# Fitting a nanobody to an acidic patch on a prophage regulatory protein

A surface rich in carboxylates poses a chemical problem: a binder must replace the water it strips from those charges while also fitting the nonpolar groups between them. This site on the prophage CP4-57 regulatory protein from Sphingomonadales sets an acidic helix beside a loop bearing phenylalanine, proline and lysine.

Target sequence: MNPYLLDRGDLKRRGIKIANSTLLRLEASGSFPKRVRIGGQKVAWIAQEIEEYVHALADARKDAR

Starting nanobody: EVQLVESGGGLVKPGGSLRLSCAASGFAISRSSMAWFRQAPGKEREFVSAINGDGDIEYARSVKGRFTISRDNAKNSLYLQMNSLRAEDTAVYYCAATLFNRKDFGEKLFRYWGQGTLVTVSS

Numbering runs sequentially along each chain and follows no antibody scheme. The structures, and the effect of each substitution on binding, are computed rather than measured. Each variant is made from, and compared with, the incumbent, the best design so far. At the start, all three binding loops (CDR1, CDR2 and CDR3) touch the target.

## 1. Position 99 in CDR3

Changing the binder's leucine 99 to asparagine is expected to hurt. Leu99 lies against target Gln48 and Glu52, whereas the variant cannot be placed reliably. Asparagine is similar in size but polar, so it probably makes a poorer packing surface. Leucine stays.

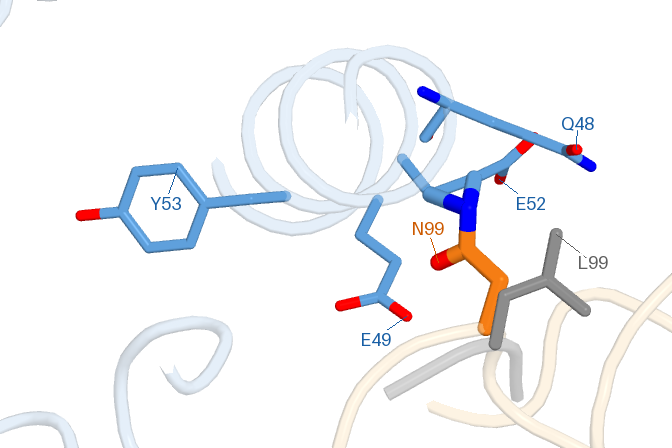
Leucine 99 (gray) to asparagine (orange), with target Gln48, Glu49, Glu52 and Tyr53 in blue. These views use one predicted model apiece and draw its polar contacts as dashes; the text counts only contacts that most of the models share.

## 2. Position 111 in CDR3

With arginine 111 to lysine, predicted binding is reduced. Arg111 forms salt bridges with target Glu52 and Asp59, hydrogen bonds to target His55, and rests against Glu52 and His55. The variant has no dependable pose. Lysine keeps the charge, which suggests that arginine's flat guanidinium group and its several hydrogen bond donors matter too.

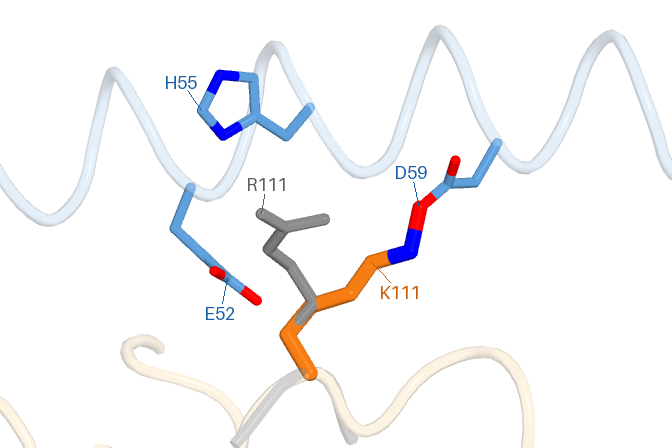
Arginine 111 to lysine, with target Glu52, His55 and Asp59.

## 3. Position 108 in CDR3

Lysine 108 to proline reduces predicted binding. Proline cannot replace the salt bridge from Lys108 to target Asp63, and it also constrains the backbone. Either effect could be responsible, and the modelled complex is too uncertain to separate them.

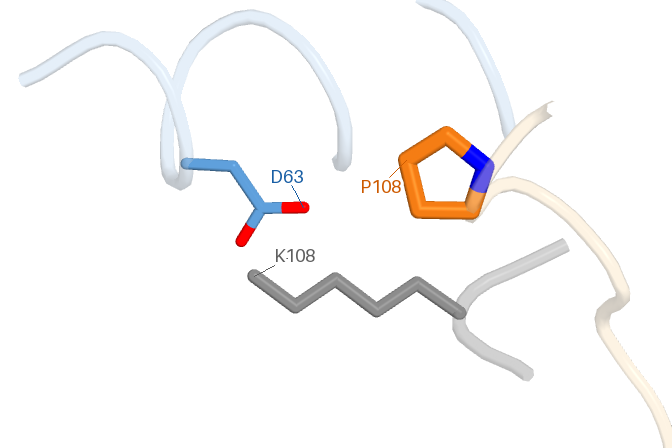
Lysine 108 to proline, with target Asp63.

## 4. Position 103 in CDR3

The substitution of lysine 103 to leucine is expected to hurt. Lys103 leans on target Ser29, and no convincing pose emerges with leucine. A branched hydrocarbon may suit this polar spot less than a flexible, charged chain. The starting design remains the incumbent.

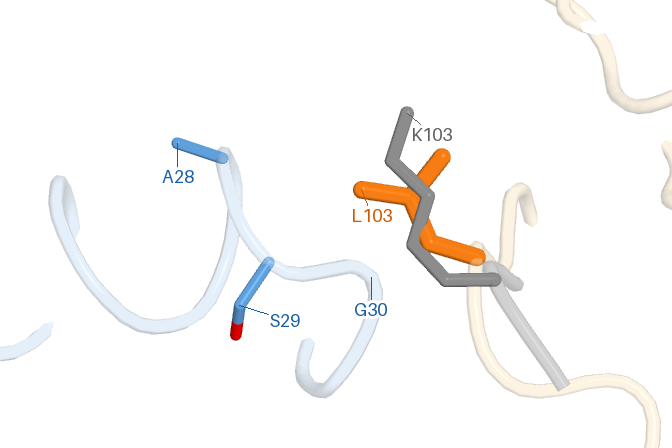
Lysine 103 to leucine, with target Ala28, Ser29 and Gly30.

## 5. Position 53 in CDR2

Glycine 53 to serine improves predicted binding. Neither residue keeps up a contact with the target. Elsewhere, binder Leu99 gains a backbone hydrogen bond to target Glu52, while binder Arg111 loses its packing against that glutamate. Serine may act indirectly by limiting loop flexibility. This variant becomes the incumbent.

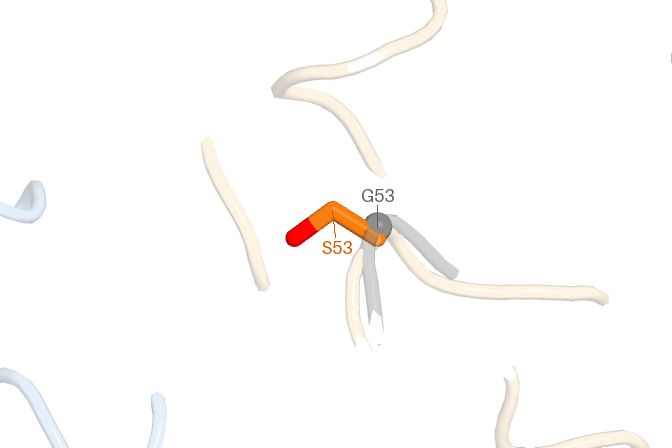
Glycine 53 to serine, with no target residue near enough to draw.

## 6. Position 31 in CDR1

Changing arginine 31 to lysine is expected to hurt badly. Arg31 hydrogen bonds to the backbone of target Lys34, lies against target Ile46 and Glu49, and forms a salt bridge with the latter. The variant cannot be positioned with confidence. Lysine's single amine probably cannot serve both polar partners at once.

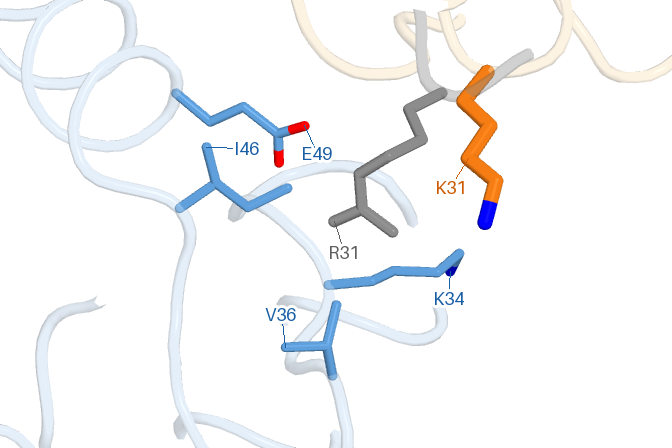
Arginine 31 to lysine, with target Lys34, Val36, Ile46 and Glu49.

## 7. Position 111 in CDR3

With arginine 111 to glutamate, predicted binding is greatly reduced. In the incumbent, Arg111 pairs with target Glu52 and rests on target His55. The variant's pose is uncertain, but reversing the charge would likely turn attraction to the acidic helix into repulsion.

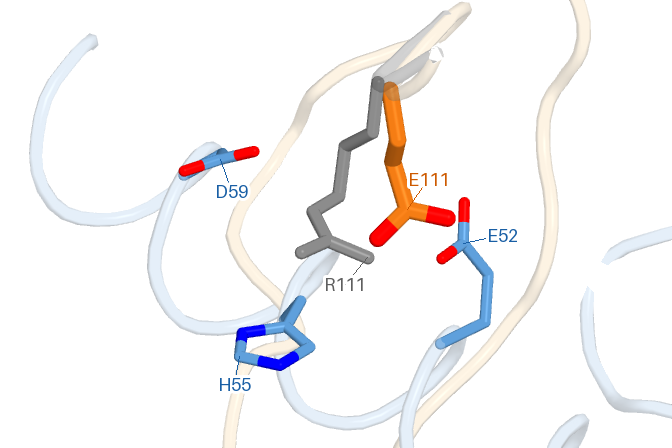
Arginine 111 to glutamate, laid onto the earlier design's pose, with target Glu52, His55 and Asp59.

## 8. Position 27 in CDR1

Phenylalanine 27 to leucine sharply reduces predicted binding. Phe27 only grazes target Gln48, yet the variant yields no trustworthy complex. So light a contact does not explain the loss; the ring may instead support the shape of CDR1.

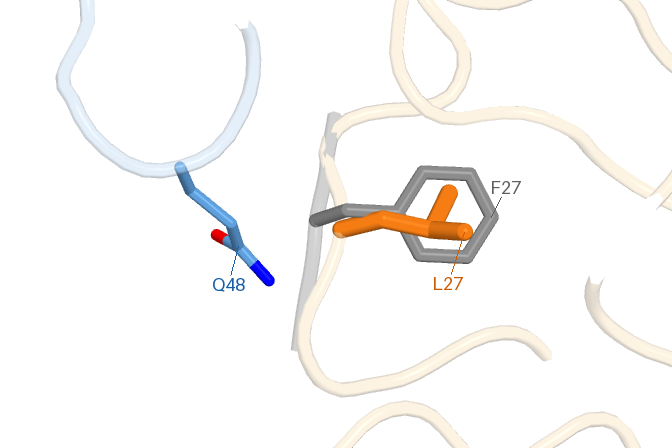
Phenylalanine 27 to leucine, with target Gln48.

## 9. Position 109 in CDR3

Leucine 109 to histidine leaves predicted binding essentially unchanged. Neither side chain engages the target consistently, which may be why such different chemistry is tolerated. The incumbent keeps leucine.

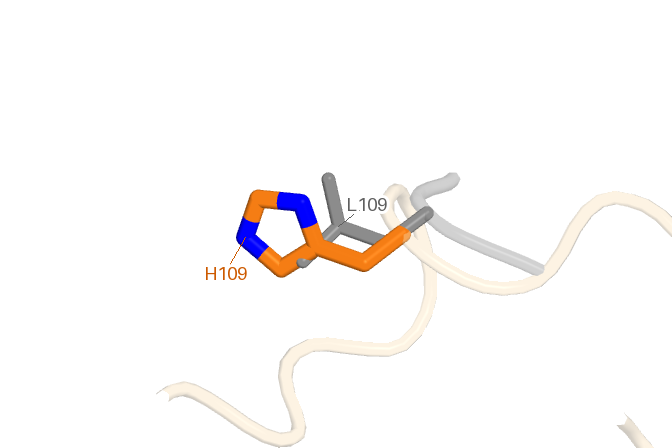
Leucine 109 to histidine, with no target residue near enough to draw.

## 10. Position 32 in CDR1

Changing serine 32 to alanine is expected to help. The position has no lasting target contact before or after, but binder Asn101 now settles against target Lys34. Removing the hydroxyl perhaps adjusts how CDR1 and CDR3 sit together. Ala32 is carried forward with Ser53.

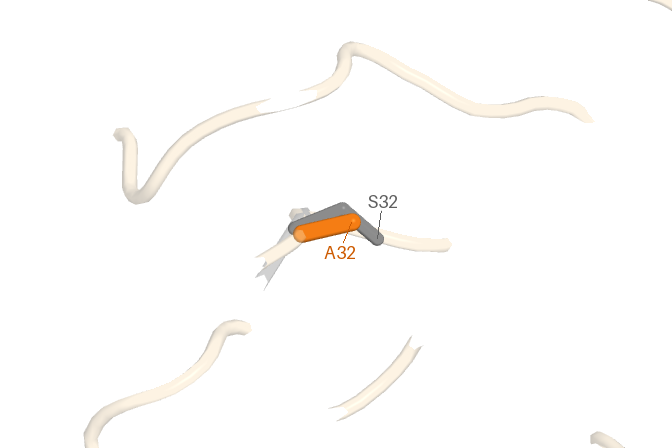
Serine 32 to alanine, with no target residue in drawing range.

## 11. Position 27 in CDR1

With phenylalanine 27 to glutamine, predicted binding is greatly reduced. The ring's faint contact with target Gln48 again explains little, and the variant has no reliable placement. Since both an aliphatic and a polar replacement fare poorly, aromatic bulk probably has a structural role here.

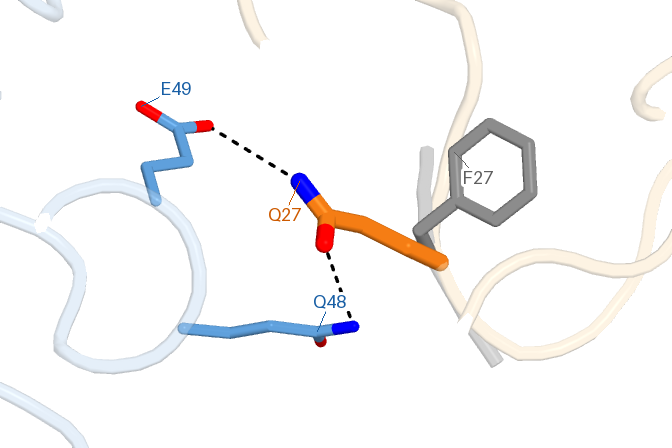
Phenylalanine 27 to glutamine, with target Gln48 and Glu49.

## 12. Position 57 in CDR2

After isoleucine 57 to threonine, predicted binding is about the same. Both side chains branch at the beta carbon, and neither holds a target contact, so the added polarity seems to matter little. Isoleucine is retained.

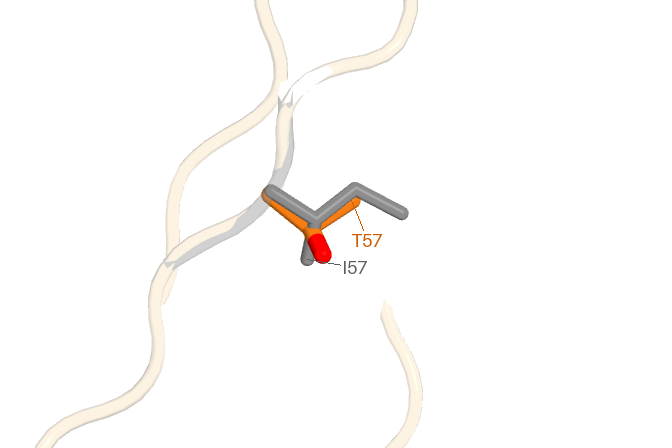
Isoleucine 57 to threonine, with no target residue close enough to show.

## 13. Position 106 in CDR3

Glycine 106 to aspartate is expected to help. Neither residue touches the target steadily, and the contacts do not explain the gain. Aspartate might restrict the loop's flexibility or interact with the binder's own basic residues. Asp106 joins the incumbent.

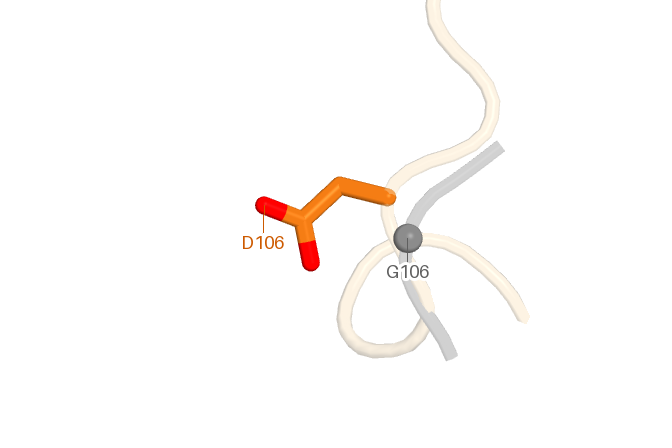
Glycine 106 to aspartate, with no target residue near enough to draw.

## 14. Position 33 in CDR1

With serine 33 to threonine, predicted binding is improved. Although neither residue makes a persistent target contact, binder Arg31 now packs against target Glu49, and binder Arg111 against target Glu52. The extra methyl group may firm up the loops that present these arginines. Thr33 is kept.

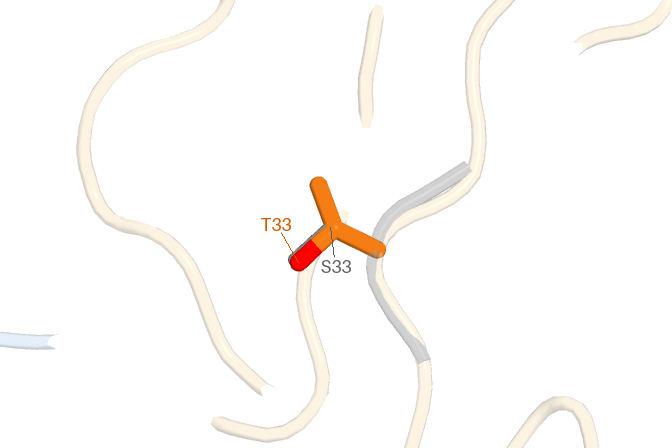
Serine 33 to threonine, with no target residue in drawing range.

## 15. Position 101 in CDR3

Asparagine 101 to tyrosine is expected to hurt considerably. Tyrosine keeps the contact with target Lys34 and reaches target Gly30. New hydrogen bonds link binder Arg102 to the backbone of that glycine and binder Tyr112 to target Glu52.

However, binder Arg31 and Arg111 lose their packing against target Glu49 and Glu52, respectively, and binder Leu99 loses its backbone hydrogen bond. The larger ring appears to gain new contacts at the expense of the central fit. Asparagine stays.

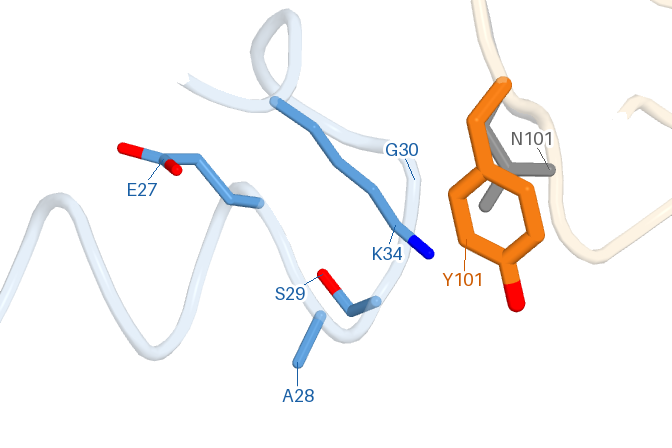
Asparagine 101 to tyrosine, with target Glu27, Ala28, Ser29, Gly30 and Lys34.

## 16. Position 101 in CDR3

Changing asparagine 101 to glutamate strongly reduces predicted binding. Asn101 rests against target Lys34, so a salt bridge might seem within reach, but no credible pose results. Together with the tyrosine variant, this suggests that the position suits a compact, neutral side chain.

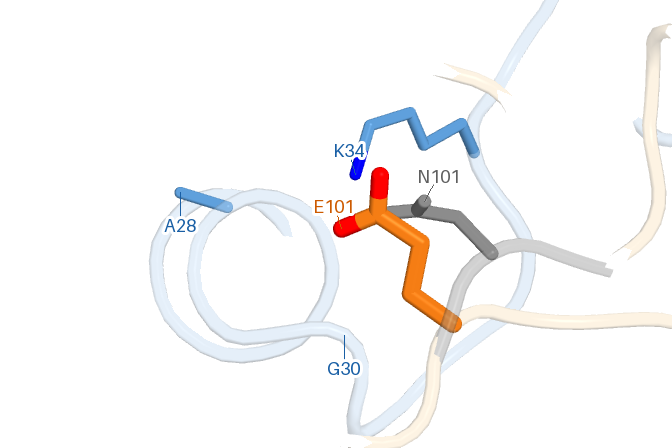
Asparagine 101 to glutamate, with target Ala28, Gly30 and Lys34.

## 17. Position 103 in CDR3

With lysine 103 to tyrosine, predicted binding is much reduced. The ring touches target Gly30 as well as Ser29, but binder Asn101 no longer packs against target Lys34, nor binder Arg111 against target Glu52. Like leucine, tyrosine gives up lysine's charge and flexibility, either of which may help seat the loop.

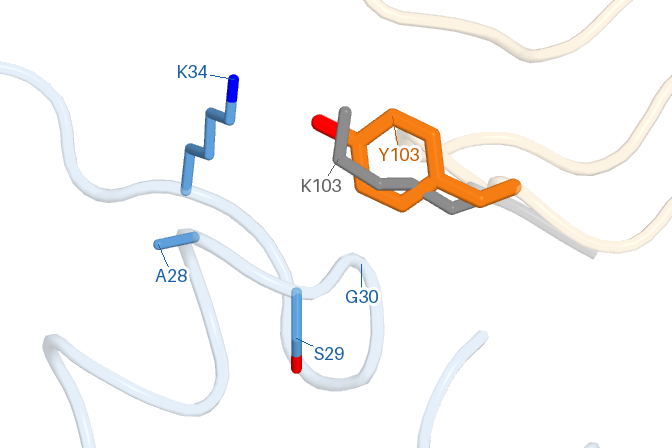
Lysine 103 to tyrosine, with target Ala28, Ser29, Gly30 and Lys34.

## 18. Position 100 in CDR3

Phenylalanine 100 to arginine is expected to hurt severely. Phe100 nestles among target Phe32, Pro33, Glu49, Glu52 and Tyr53, while the variant cannot be placed reliably. Despite the flanking glutamates, this pocket probably needs a nonpolar ring and penalizes a buried charge. The incumbent stands.

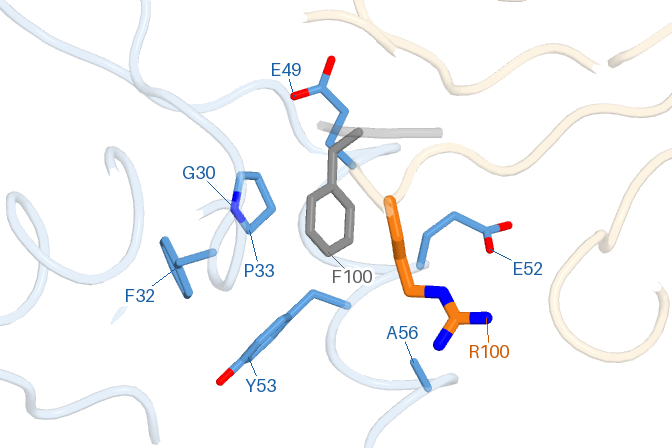
Phenylalanine 100 to arginine, with target residues including Phe32, Pro33, Glu49, Glu52 and Tyr53.

## The resulting design

The best design overall is: EVQLVESGGGLVKPGGSLRLSCAASGFAISRATMAWFRQAPGKEREFVSAINSDGDIEYARSVKGRFTISRDNAKNSLYLQMNSLRAEDTAVYYCAATLFNRKDFDEKLFRYWGQGTLVTVSS

It carries serine 32 to alanine, serine 33 to threonine, glycine 53 to serine and glycine 106 to aspartate. Its predicted binding is greatly improved over the start, and its interface is modelled with confidence.

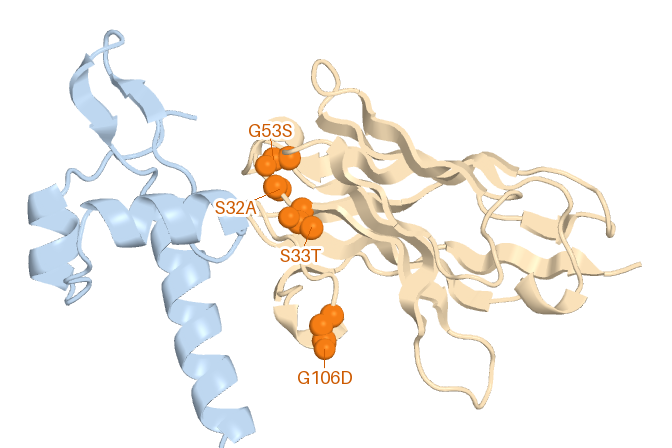
The final complex, with the target in pale blue, the binder in pale orange and the side chains that differ from the start as orange spheres.

## What this target wants from a binder

The predictions favor a nonpolar center flanked by arginines. Binder Phe100 supplies an aromatic ring to the pocket between the target's loop and helix, and Leu99 adds aliphatic packing. Binder Arg31 and Arg111 pair with target Glu49 and Glu52, and lysine is a poor substitute for either.

Around this center, the models retain hydrogen bonds from the backbone of binder Gly26 to target Gln48 and from binder Thr98 to target Glu52, plus a salt bridge from binder Asp54 to target Lys34. On the binder they also favor compact Asn101, flexible Lys103 and aromatic Phe27. Lysine is preferred to proline at 108, although its initial salt bridge is absent from the final interface.

The predictions argue against a charge at binder position 100, an acid at 111, and larger side chains at 101 or a ring at 103, even when these add contacts. All the predicted gains come from small substitutions at positions without steady target contact, which suggests preserving the contact residues and refining the loops that hold them.